Mutational analysis of a minibinder against a pentapeptide repeat protein

The site on this pentapeptide repeat-containing protein from Candidatus Saccharibacteria poses a problem of mixed chemistry. Aromatic and aliphatic side chains lie among amides, charges and loop backbone, so a binder must cover nonpolar surface while accommodating the polar groups beside it. Nothing here is measured in a laboratory: structures are predicted, and each effect is judged from how a model rates the interface.

Target sequence: MSASKSMDTSEMAVAIRNNDYAGYQRARYPAVTDGDEVVFHDEDFSDVDFAKFNMGFMVFINCNLDGAKHLSGQPITLEKCSAKGIDLRDTSTIINAKQSDLTGMLYDDQTVLANDTIGSTLTDCQLDEQATSFLRERGVTIDE

Starting binder, 76 residues: DENEAFLKVQQKFNKVASEAVKLLQNRKISKEEAEKMIKEAYEELAKELNEEQLKEFRVLYEKSLKYVEKVYKSLQ

In silico complex, binder last:
Amino acid sequence: MSASKSMDTSEMAVAIRNNDYAGYQRARYPAVTDGDEVVFHDEDFSDVDFAKFNMGFMVFINCNLDGAKHLSGQPITLEKCSAKGIDLRDTSTIINAKQSDLTGMLYDDQTVLANDTIGSTLTDCQLDEQATSFLRERGVTIDE
Amino acid sequence: DENEAFLKVQQKFNKVASEAVKLLQNRKISKEEAEKMIKEAYEELAKELNEEQLKEFRVLYEKSLKYVEKVYKSLQ
């Protein structure tokens, strides 16, 4: 029987918070092997170090990512998330963000923010003025 | 151990895929060149994987090619 189009990601979230790669791998099978979209709803990932996890093509809805670091993948989607002080330095990642708080975001020249349709787009996000200027210089569309 | 090795393969692939997308977005390479970069990384890195890992890695590869196509169409 084929896996459904969506899954309960709570077990994956627990594994991530516990820095447990093996548990994460077990929990993501079979959704990832069937190509299903992985969506985290209402999870607390504050201060999580994602260095052990490939988060490419994953979606975070109404999650707390404040102070998280090493979030890596392309693309990763944030919707209605708190991501204050998220540390995106030294990552090769592309992030689409909508209705999310990115105040205090740390970034470098490797940081790429994008949406699903054209380049990098941030829609209705909270963002520092300095970060706004930095991203606009790199072609990111910011719709405040 | 095998989980660590697979994670490293995924990270190396993501680095190449991200670079290909950035170069395509900046009009530095063609869609075909971006696809070639991703395909070559996939074929090289796939040699390090067992059969079960390959099933998952193939999905990642296919999604990355779909994303390249999406980016290309957005540049038209």

Binder helix 1 runs from target Y21 past N54 to I94 and V112, while helix 3 faces target R28, F57 and P75. Each mutation is made in the binder, on the running best, which is initially the starting design.

Round 1. A17->F, in helix 1, scores below the starting design. The alanine only grazes target Q74, and with phenylalanine the binder cannot be placed reliably. There may be too little room for a ring at this position.

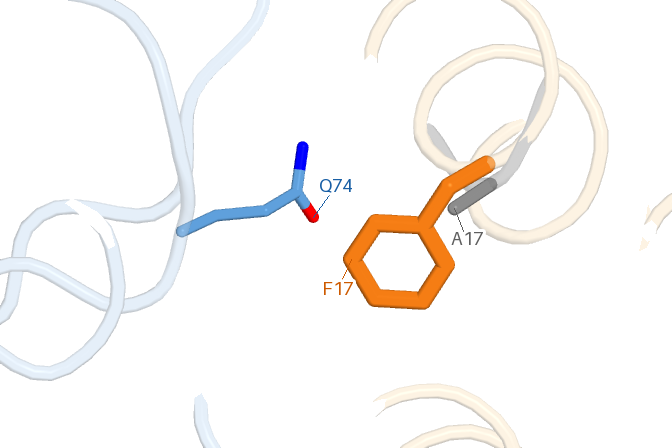
A17->F near target Q74, with the old side chain in gray, the new one in orange and the target in blue. Throughout, dashed lines are the polar contacts of just the one model drawn; the text goes by what most predictions agree on, which may be fewer bonds.

Round 2. Q10->S, also in helix 1, is predicted to be deleterious. The glutamine lies against target N54 and hydrogen-bonds to it, whereas the serine variant yields no dependable complex. Serine is plausibly too short to reach that neighbor.

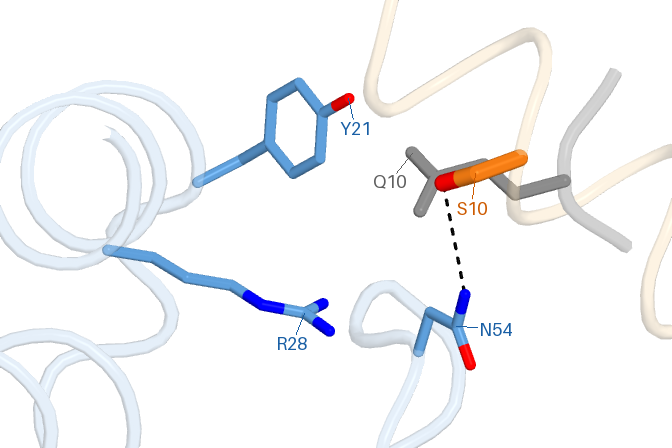
Q10->S with target Y21, R28 and N54.

Round 3. With L60->Y in helix 3, the design is predicted to bind more tightly and becomes the running best. Leucine rests on target F57. Tyrosine keeps that contact, extends over target N54 and G56, and hydrogen-bonds to N54, suggesting that a ring with a polar tip suits this mixed patch. Elsewhere, binder K55 meets target T33 and binder E56 bonds to target Y29, although binder Q10 gives up its bond to target N54.

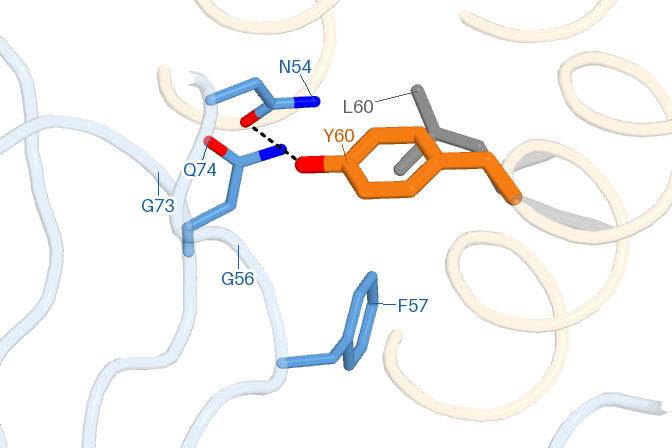
L60->Y among target N54, G56, F57 and Q74.

Round 4. Y67->I, further along helix 3, is expected to reduce affinity sharply. The tyrosine lies across target F57 and P75, and no trustworthy binding arrangement emerges with isoleucine. A short, branched side chain probably cannot replace the flat face that tyrosine offers these rings.

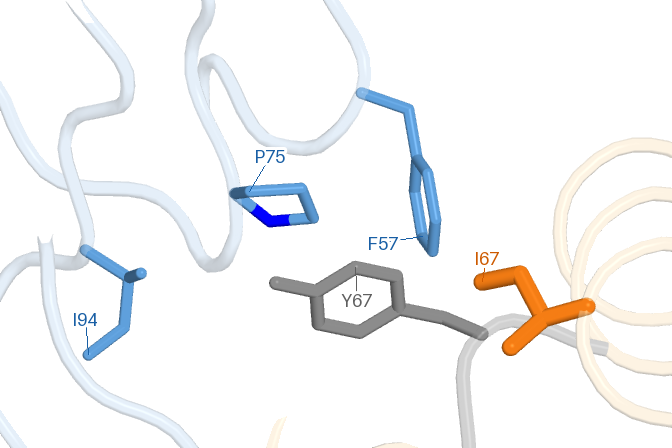
Y67->I beside target F57, P75 and I94.

Round 5. E56->R, a charge reversal in helix 3, underperforms in silico. The glutamate forms a salt bridge with target R28, hydrogen-bonds to target Q25 and Y29, and touches target V32. The arginine variant's placement is uncertain, but repulsion from target R28 is a reasonable explanation.

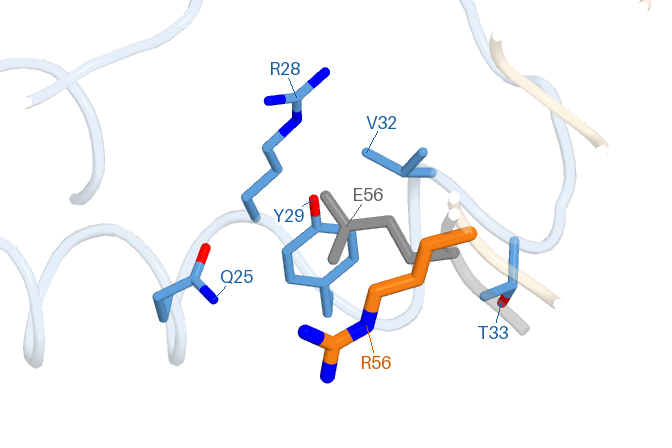
E56->R with target Q25, R28, Y29 and V32.

Round 6. V21->E, in helix 1, scores far below the running best. Valine makes a nonpolar contact with target I94, and the glutamate variant has no well-defined docking. The likely cost is that of stripping water from a carboxylate beside a hydrocarbon side chain.

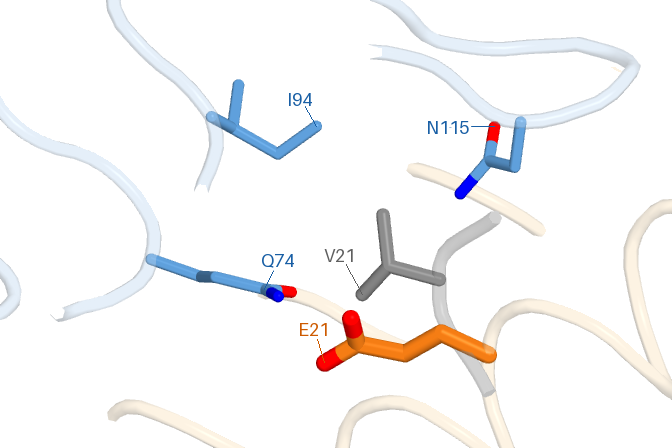
V21->E near target Q74, I94 and N115.

Round 7. F6->R, early in helix 1, gives a design predicted to bind more weakly. Phenylalanine leans on target Q25, whereas arginine only skims it and target Y21. Despite new contacts further along helix 1, binder E56 and Y60 lose their hydrogen bonds to target Y29 and N54, respectively. The ring may help seat this end of the binder.

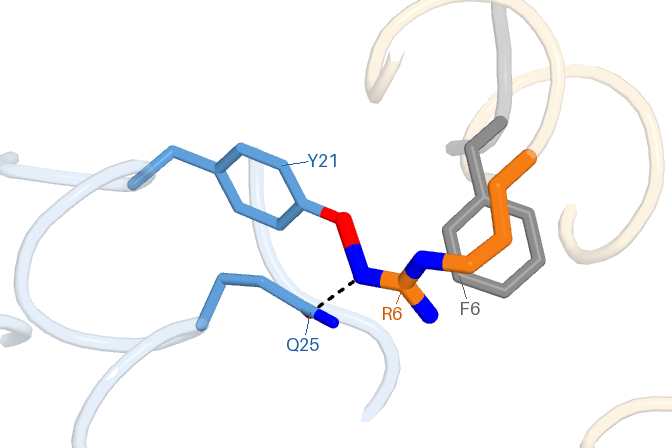
F6->R beside target Y21 and Q25.

Round 8. N3->H, near the binder's N terminus, outperforms the running best in silico and is carried forward. Both side chains sit against target Y21, and binder S18 gains a contact with target I94. The unchanged partner at position 3 leaves the improvement largely unexplained.

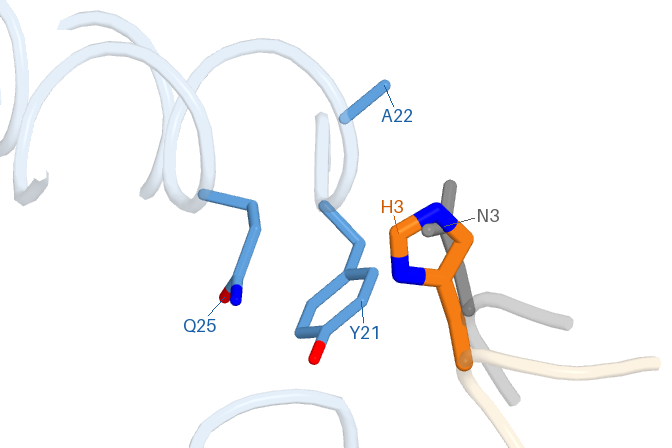
N3->H with target Y21, A22 and Q25.

Round 9. N26->Y, at the far end of helix 1, is expected to enhance affinity and joins Y60 and H3 in the running best. Asparagine scarcely reaches target R138, while tyrosine settles against it, possibly because an aromatic face pairs well with arginine. Binder S18 also gains a hydrogen bond to the backbone of target S92.

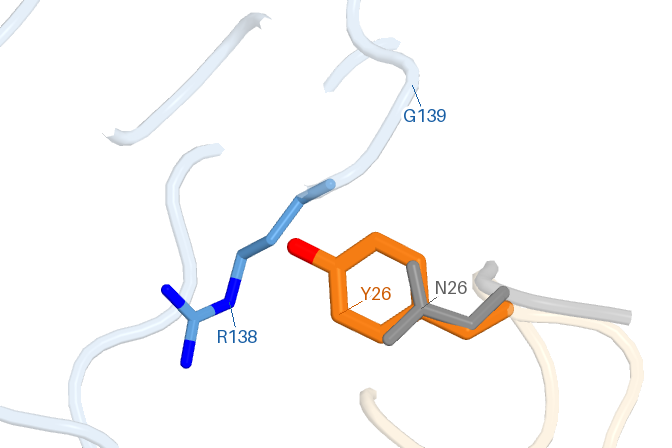
N26->Y beside target R138 and G139.

Round 10. S18->A, midway along helix 1, is predicted to be deleterious. Alanine still touches target I94 but lacks the hydroxyl to bond with the backbone of target S92. Binder K22 also loses its bond to the backbone of target D109, so the cost probably lies in poorer polar anchoring to these loops.

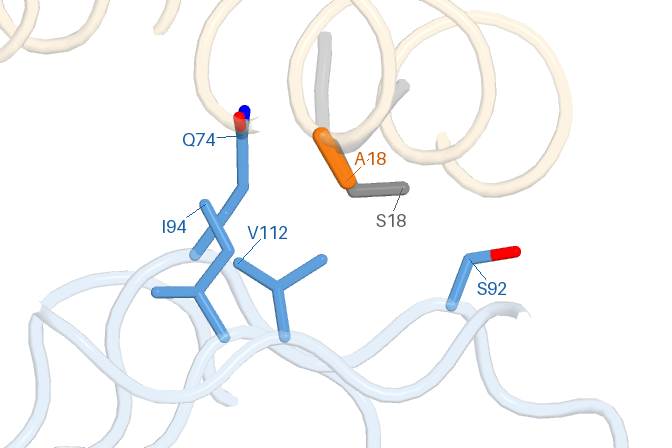
S18->A among target Q74, S92, I94 and V112.

Round 11. Y60->E underperforms by a wide margin in silico. Glutamate keeps a hydrogen bond to target N54 and adds a salt bridge with target R28, but tyrosine's packing over target N54, G56 and F57 disappears. So does the bond from binder K63 to the backbone of target D36. Taken with the leucine result, this suggests that covering the patch matters more than adding a charge pair.

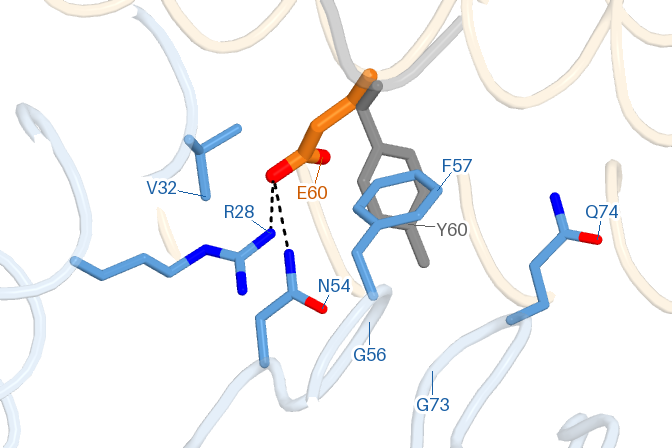
Y60->E with target R28, N54, G56 and F57.

Round 12. S74->G, near the binder's C terminus, is predicted to be neutral, and serine stays. Serine only brushes target T117 and I118, and glycine has no persistent partner, consistent with a peripheral position that contributes little.

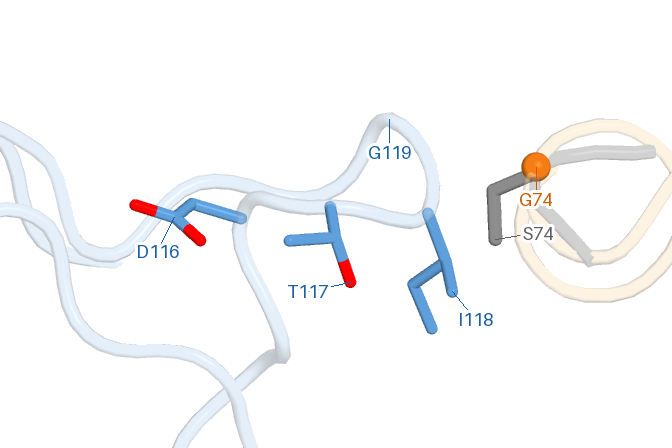
S74->G near target D116, T117, I118 and G119.

Round 13. A17->F, now tested with H3, Y26 and Y60 in the binder, scores far below the running best. Alanine fits against target Q74, and phenylalanine reaches target F57 as well. However, hydrogen bonds vanish between binder S64 and target Q74, and between binder K22 and the target D109 backbone. As in round 1, excess bulk is the likely problem.

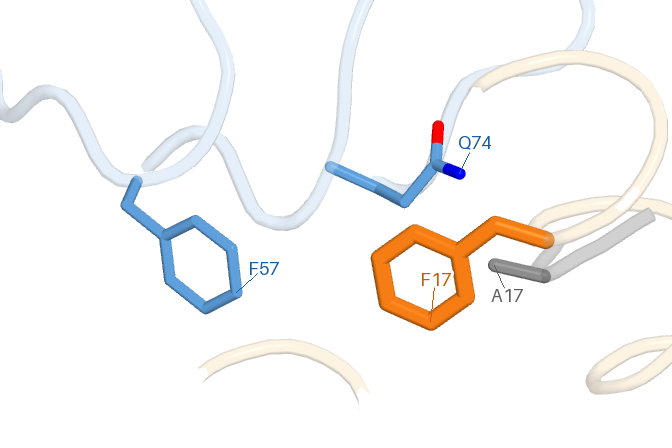
A17->F beside target F57 and Q74.

Round 14. L65->I, in helix 3, scores about level with the running best and is not retained. Neither isomer engages the target consistently, so moving the side-chain branch presumably leaves the interface undisturbed.

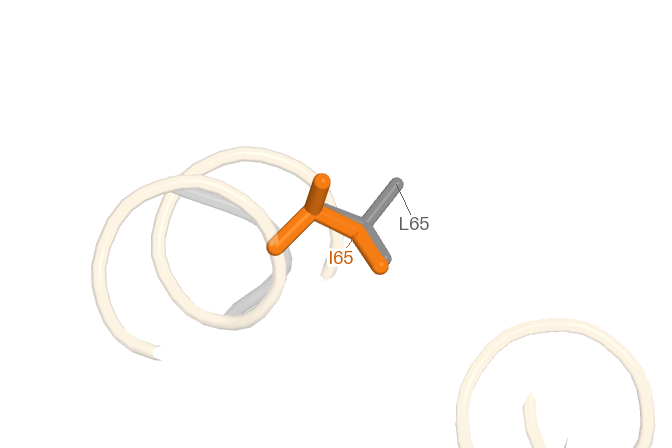
L65->I, with no target residue close enough to be drawn.

Round 15. Q25->W, late in binder helix 1, is expected to reduce affinity greatly. Glutamine hydrogen-bonds to the backbone of target L113 and lies along target N115, while tryptophan instead contacts target A114 and S120. Binder S18 and K22 also lose their bonds to the target backbone, and binder Y67 leaves target I94. The large indole appears to disrupt polar anchoring that new contacts elsewhere do not replace.

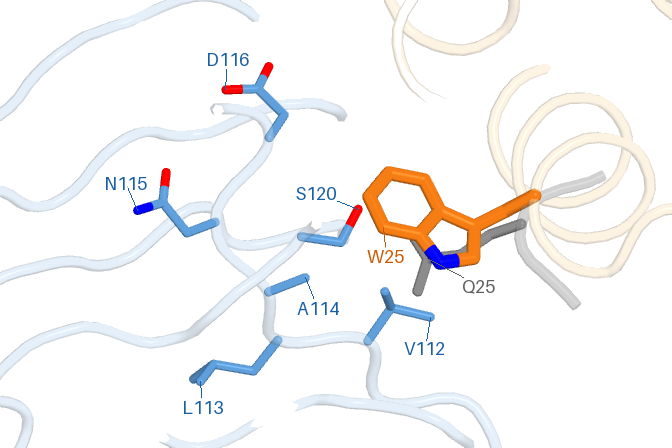
Q25->W among target L113, A114, N115 and S120.

Round 16. The Y67->M variant is predicted to bind much more weakly. Methionine preserves packing against target P75 and I94 but loses tyrosine's hydrogen bond to target N96. Binder V59 gains contacts, while binder N14, A17 and S18 lose theirs with target N54, Q74 and I94, respectively. Together with isoleucine, this implies that hydrophobicity alone is insufficient, although neither variant separates the ring's role from the hydroxyl's.

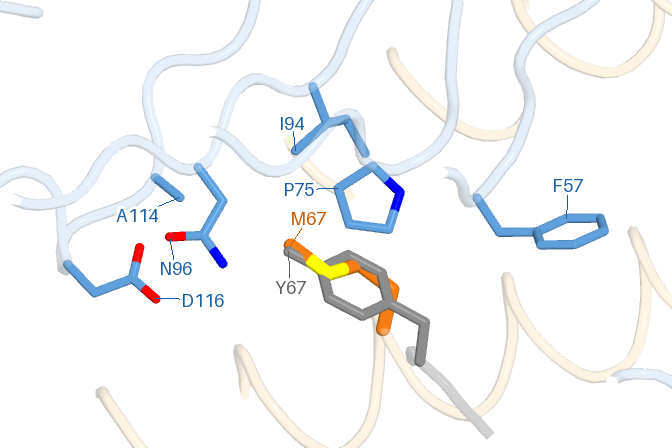
Y67->M with target F57, P75, I94 and N96.

Round 17. H3->N, which restores the starting residue, is predicted to be neutral, so histidine remains. Contact with target Y21 persists, while binder S18 loses its bond to the target S92 backbone. Histidine's earlier advantage is thus not reproduced in this background, and that bond alone may not explain round 10.

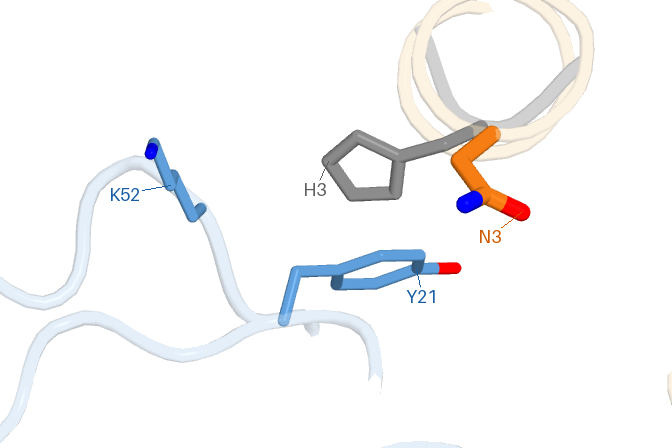
H3->N near target Y21 and K52.

Round 18. H3->Y leaves predicted affinity essentially unchanged and is not adopted. Tyrosine also rests on target Y21, and the bond from binder S18 to target S92 again drops out. This position seems to accept an amide or either ring.

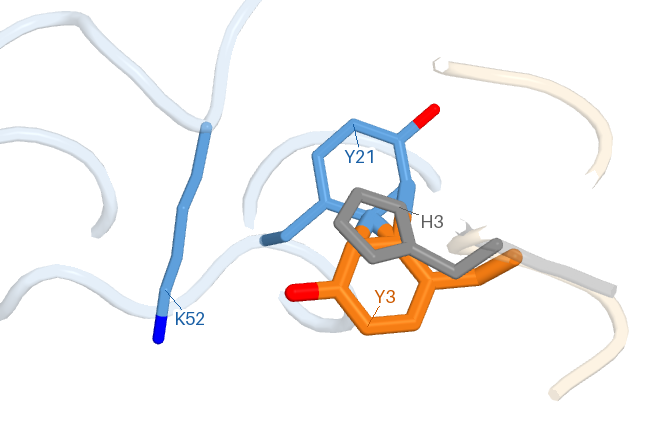
H3->Y near target Y21 and K52.

Round 19. L7->M, in helix 1, underperforms the running best in silico. Leucine contacts target K52, and methionine spreads onto target F53 and N54 too. Binder S18 trades target I94 for S92 and Q110, binder N14 loses its bond to target N54, and binder A17 parts from target Q74. The longer side chain may shift the helix away from its preferred seating.

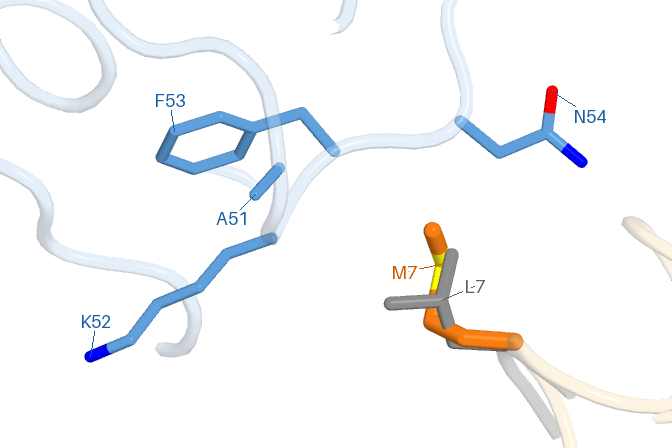
L7->M beside target A51, K52, F53 and N54.

The best design overall is the one formed in round 9, carrying L60->Y, N3->H and N26->Y. It scores far above the starting design, and its interface is predicted with confidence.

Final binder: DEHEAFLKVQQKFNKVASEAVKLLQYRKISKEEAEKMIKEAYEELAKELNEEQLKEFRVYYEKSLKYVEKVYKSLQ

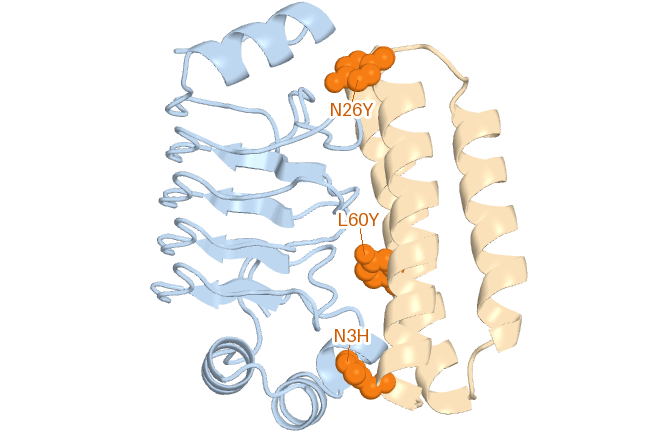
The whole final complex, with the target in pale blue, the binder in pale orange and side chains that differ from the start as orange spheres.

On binder helix 3, the predictions favor tyrosines that combine packing with hydrogen bonding. Y60 covers target N54, G56 and F57, and Y67 covers target P75 and I94 while bonding to N96. An acidic residue at binder position 56 complements target R28.

On binder helix 1, they favor a small A17 against target Q74, a nonpolar V21 against target I94, and an aromatic Y26 beside target R138. Binder F6 and L7 supply packing, Q10 reaches target N54, and the polar S18 and Q25 engage the target's loop backbone. Binder positions 3, 65 and 74 tolerate the substitutions tested on the final design.

The predictions disfavor bulky rings at binder positions 17 and 25, glutamate at 21 or 60, arginine at 6 or 56, shorter side chains at 10 and 18, and aliphatic replacements at 67. Extra contact at one position appears to be a poor trade when it displaces hydrogen bonds and packing elsewhere along the helices.